User: The target is toxin YhaV from Planktothrix: MNFLLCNGCKIYFHPAFLGYYNELVSRVKKLESKRNPDEFAKHPEVKLLKSLIRLITEIIPADPTATYFQLHGDLSNYKRVKKMGLEKRHRLFFKYNEDEKEIVILWLGFPRKQGDKKDCYTVFTKMVESGKFPDSFKELVEDSSIGNFEEF

The starting nanobody, numbered sequentially: QVQLQESGGGLVQAGGSLRLSCTASGRTFLLYTMGWFRQAPGKEREFVATVRPITDGTDYADSVKGRFTISRDNAKNTVYLQMNSLKPEDTAVYYCAASRRLVRRDLSAFAYWGQGTQVTVSS

Advisor: All structures and binding outcomes here are computed, with no measured affinities behind them.

User: Assess whether L30→I + L31→F damages binding. In CDR1, L30 touches target E32, P37 and F40, while L31 touches K29, E32, F40 and F152.

Advisor: It does; predicted binding suffers. I30 loses P37, and F31 gains V28 but loses F40 and a backbone hydrogen bond to E32. Leucine's shape may fit better at either position.

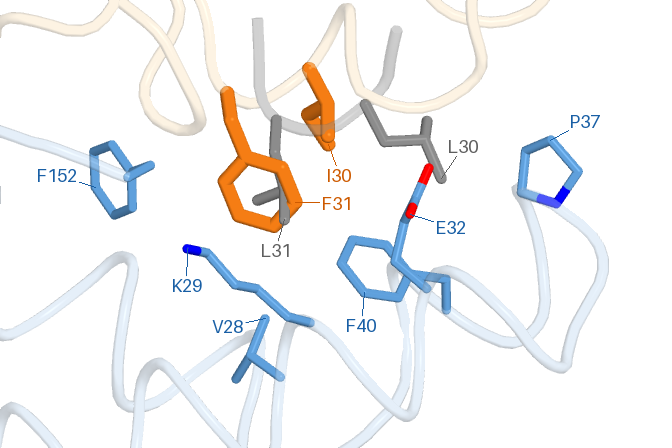
L30→I + L31→F near target E32 and F40, with old side chains gray, new ones orange and target residues blue. Throughout, dashed lines are the polar contacts of just the one model drawn; the discussion ignores those that don't recur across predictions.

User: Should L30→Y alone, replacing the leucine against target P37 and F40, be considered a gain-of-binding mutant?

Advisor: No, it is predicted to lose binding. Y30 keeps F40 and hydrogen-bonds to E32 through the backbone, but leaves P37. Binder T55 also loses target K50 and R54, suggesting that the ring shifts the nanobody.

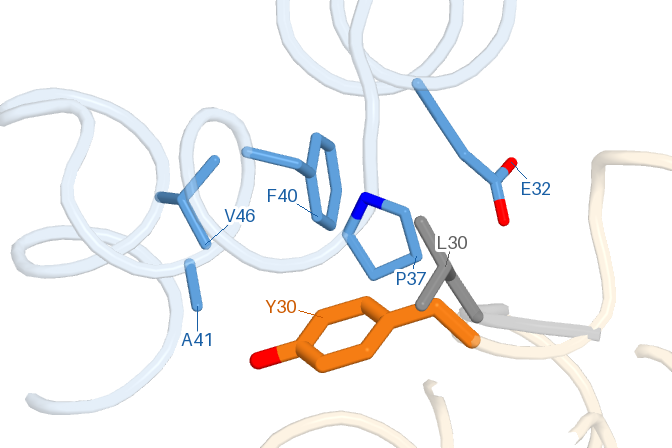
L30→Y beside target E32, P37 and F40.

User: What happens to affinity with L31→R + R101→N? L31 lies against target K29 and F40, and R101 in CDR3 grazes E150 and E151.

Advisor: Predicted affinity falls sharply, and no reliable pose emerges. A positive charge may be unwelcome among the phenylalanines and K29, though either substitution could be responsible.

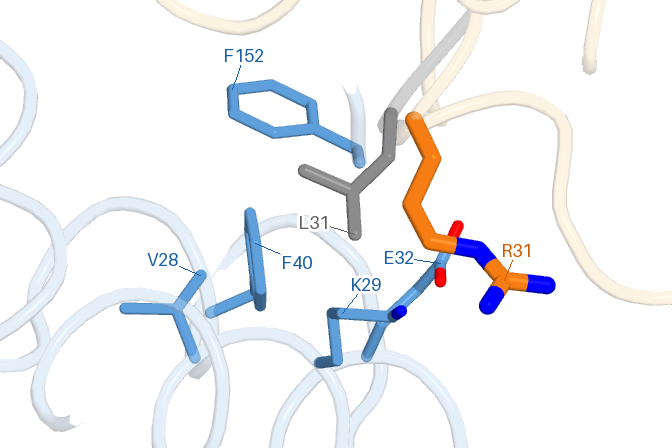
L31→R laid onto the earlier design's pose, near target K29, F40 and F152.

User: Assess whether V103→M damages binding. This CDR3 valine only brushes target E150.

Advisor: It doesn't; predicted binding improves greatly, making this the current lead. M103 reaches target L4 and T57 and adds a backbone hydrogen bond to E150. The longer, flexible side chain probably covers nonpolar surface beyond valine's reach.

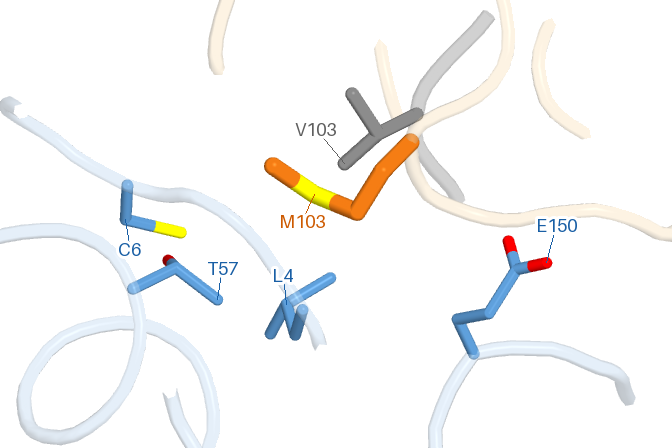
V103→M with target L4, C6, T57 and E150.

User: Does R52→Q + T55→P gain binding over that lead? In CDR2, R52 has no steady contact, and T55 rests on target K50, I53 and R54.

Advisor: No, it loses binding in the prediction. Q52 makes no lasting contact either, and P55 lets go of K50, although binder D56 gains a salt bridge to it. Proline may constrain the loop unfavorably, but the two effects cannot be separated.

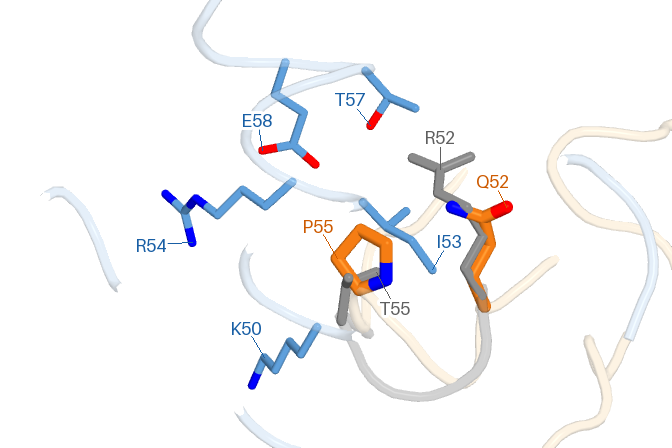
R52→Q + T55→P near target K50, I53 and R54.

User: How does affinity respond to I54→F + T55→D? I54 touches target L49, K50 and F152, next to T55 on the same helix.

Advisor: Computed affinity drops steeply, leaving no dependable pose. The ring may be too bulky, or aspartate may pack poorly against target I53 despite the positive charges nearby.

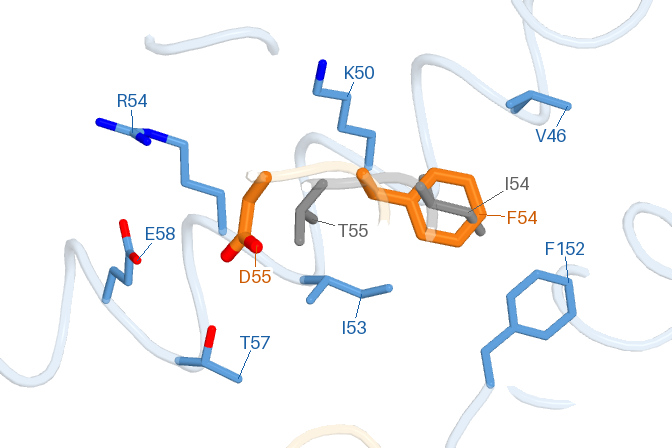
I54→F + T55→D facing target K50, I53, R54 and F152.

User: Assess whether T55→R, at the contact with target K50, I53 and R54, damages binding.

Advisor: It does; predicted binding suffers badly, and the pose becomes uncertain. Arginine probably crowds this spot while bringing positive charge close to K50 and R54.

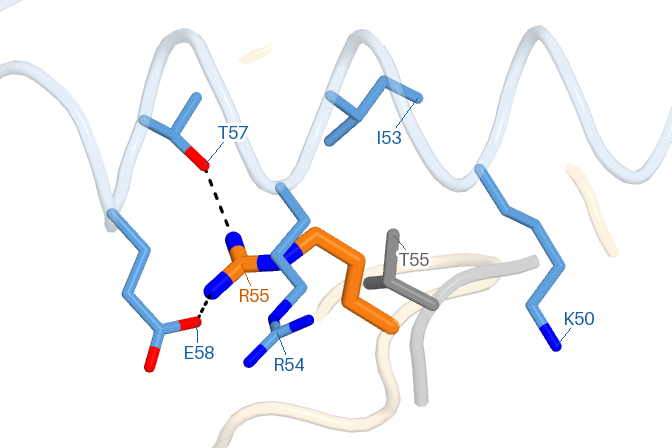
T55→R beside target K50, I53 and R54.

User: Is I54→Y a gain-of-binding mutant? The isoleucine nestles among target L49, K50 and F152.

Advisor: No, it is expected to lose much of its binding, with no convincing placement. As with the phenylalanine mutant, the space may be too tight for an aromatic ring.

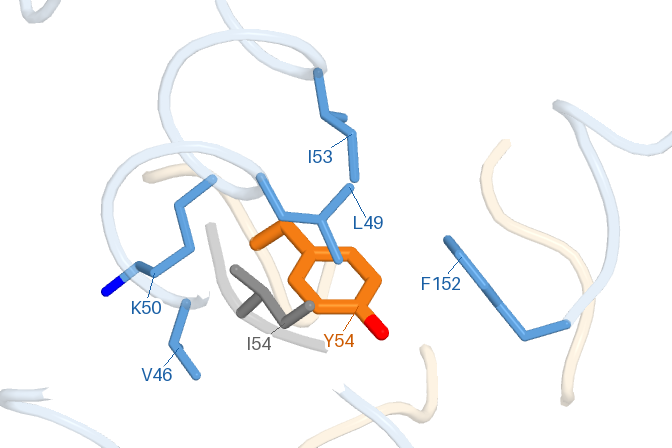
I54→Y among target L49, K50 and F152.

User: What happens to affinity with R52→L + L102→I? R52 makes no stable contact, while L102 in CDR3 touches target I53 and hydrogen-bonds to E150.

Advisor: Predicted affinity rises, and both substitutions enter the current lead. I102 trades target I53 for F152 and keeps its backbone pairing with E150. Binder R100 and R104 form salt bridges with target E32 and E150, respectively. Isoleucine may seat the loop better, though L52, still without steady contact, could help indirectly.

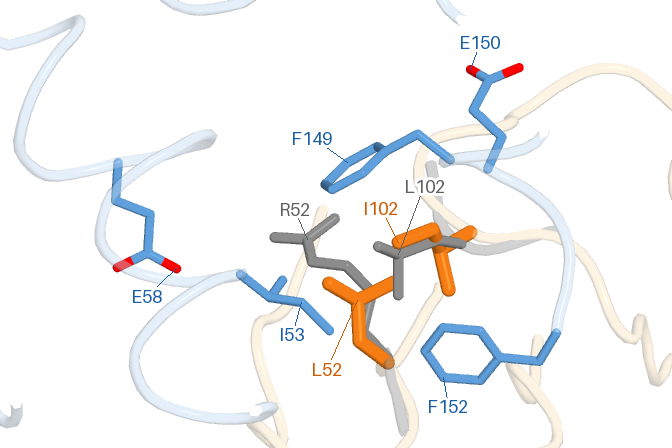
R52→L + L102→I near target I53, E150 and F152.

User: Assess whether T55→N harms this lead. T55 still rests on target K50, I53 and R54.

Advisor: It does; modelled binding suffers heavily, without a trustworthy pose. Asparagine is neutral, so charge alone cannot explain this position. Threonine's compact, branched shape probably matters.

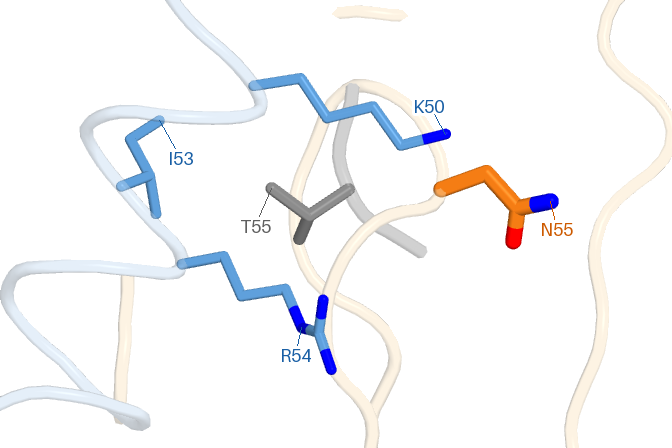
T55→N beside target K50, I53 and R54.

User: Does L30→Y gain binding in this background, where L30 touches target E32, P37 and F40?

Advisor: No, the predicted loss is large. Y30 keeps those contacts, adds N36 and hydrogen-bonds to the backbone of R35, while binder L31 loses its hydrogen bond to E32. The contacts do not readily explain so large a drop.

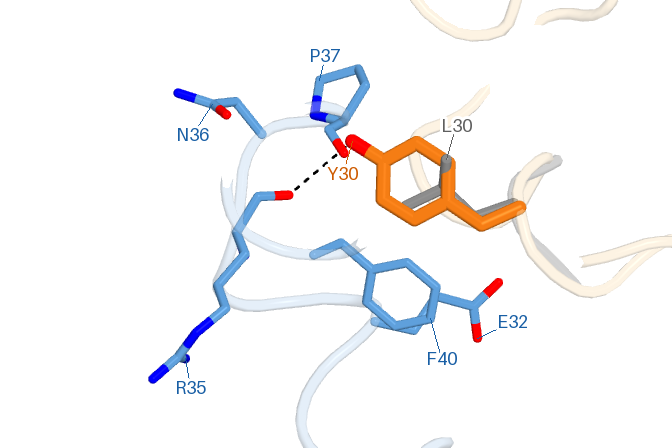
L30→Y with target E32, R35, N36, P37 and F40.

User: What does R100→D do to affinity? This CDR3 arginine forms a salt bridge with target E32 and pairs with the backbone of F152.

Advisor: Predicted affinity plunges, and no credible pose remains. Reversing the charge likely turns attraction to E32 into repulsion.

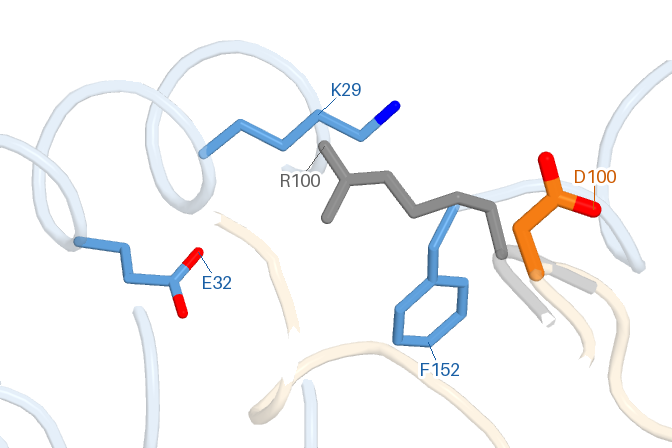
R100→D near target K29, E32 and F152.

User: Assess whether T28→K + M103→L damages binding. T28 in CDR1 skims target E32, and M103 lies on L4 and T57.

Advisor: It does; computed binding weakens. K28 only grazes E32, S33 and R35, while L103 retains both of methionine's partners. The contacts leave the cause unclear.

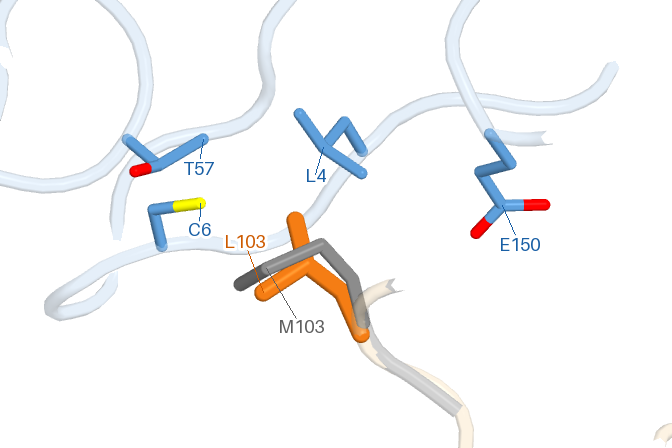
M103→L with target L4, C6, T57 and E150.

User: Should L30→S + I102→L count as a gain-of-binding mutant? L30 covers target E32, P37 and F40, and I102 touches E150 and F152.

Advisor: No, it is predicted to bind far more weakly. S30 hydrogen-bonds to E32 but abandons P37 and F40, and L102 swaps F152 for target I53. Binder R100 also loses its salt bridge. Reduced nonpolar packing is a plausible cause, though neither substitution is isolated.

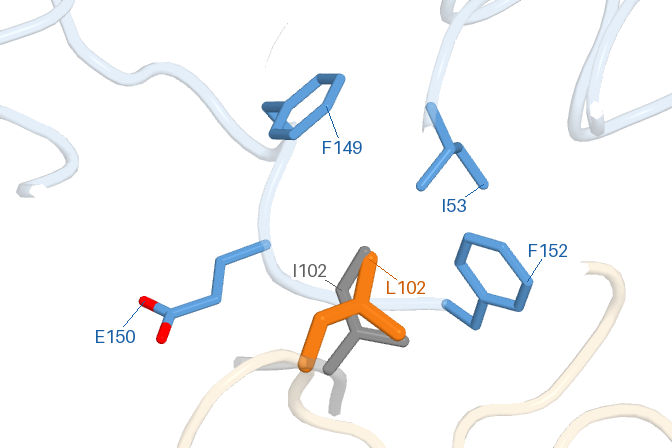
I102→L with target I53, F149, E150 and F152.

User: What happens to affinity with L31→R alone? L31 now touches target V28, K29, E32, F40 and F152.

Advisor: Predicted affinity falls sharply, with no settled pose. Arginine here is enough to do the damage without R101→N, probably by placing charge in a largely nonpolar pocket.

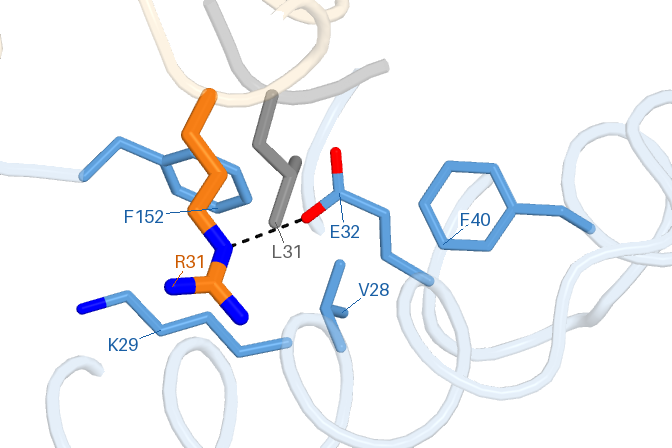
L31→R among target V28, K29, E32, F40 and F152.

User: Assess whether P53→I damages binding. This CDR2 proline leans on target F152.

Advisor: It doesn't; predicted binding improves, and the substitution is kept. Binder I53 has no steady contact itself, but T28 gains target P37, R101 gains E151, and L30 moves from E32 and P37 toward A41. Removing proline may let the loops settle differently.

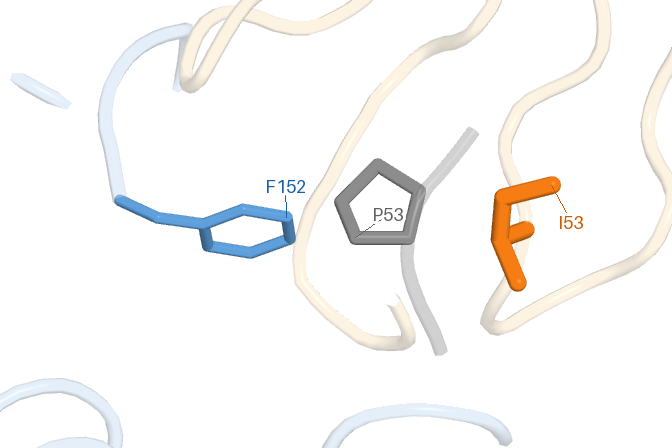
P53→I beside target F152.

User: Which design is best overall, and what does this target want?

Advisor: The best carries R52→L + P53→I + L102→I + V103→M, with a confidently modelled interface and far better predicted binding than the start: QVQLQESGGGLVQAGGSLRLSCTASGRTFLLYTMGWFRQAPGKEREFVATVLIITDGTDYADSVKGRFTISRDNAKNTVYLQMNSLKPEDTAVYYCAASRRIMRRDLSAFAYWGQGTQVTVSS

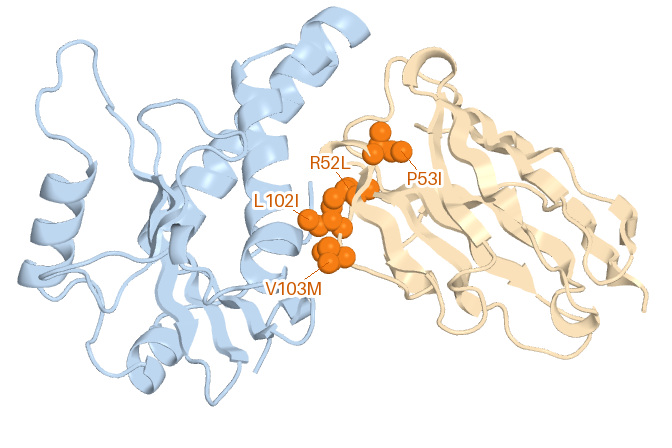
The final complex, with the target pale blue, the binder pale orange and the changed side chains as orange spheres.

The predictions favor leucines at binder positions 30 and 31 around target F40, and compact, branched I54 and T55 against the helix carrying target L49 to R54. In CDR3, they favor methionine at 103 reaching target L4 and T57, and arginines at 100, 101 and 104 pairing with target E32, E151 and E150. Binder residue 102 pairs with the backbone of E150, where isoleucine looks suitable, although it arrives together with L52. Isoleucine at binder position 53 seems to help indirectly.

They disfavor tyrosine at binder positions 30 and 54, arginine at 31, arginine or asparagine at 55, and negative charge at 100.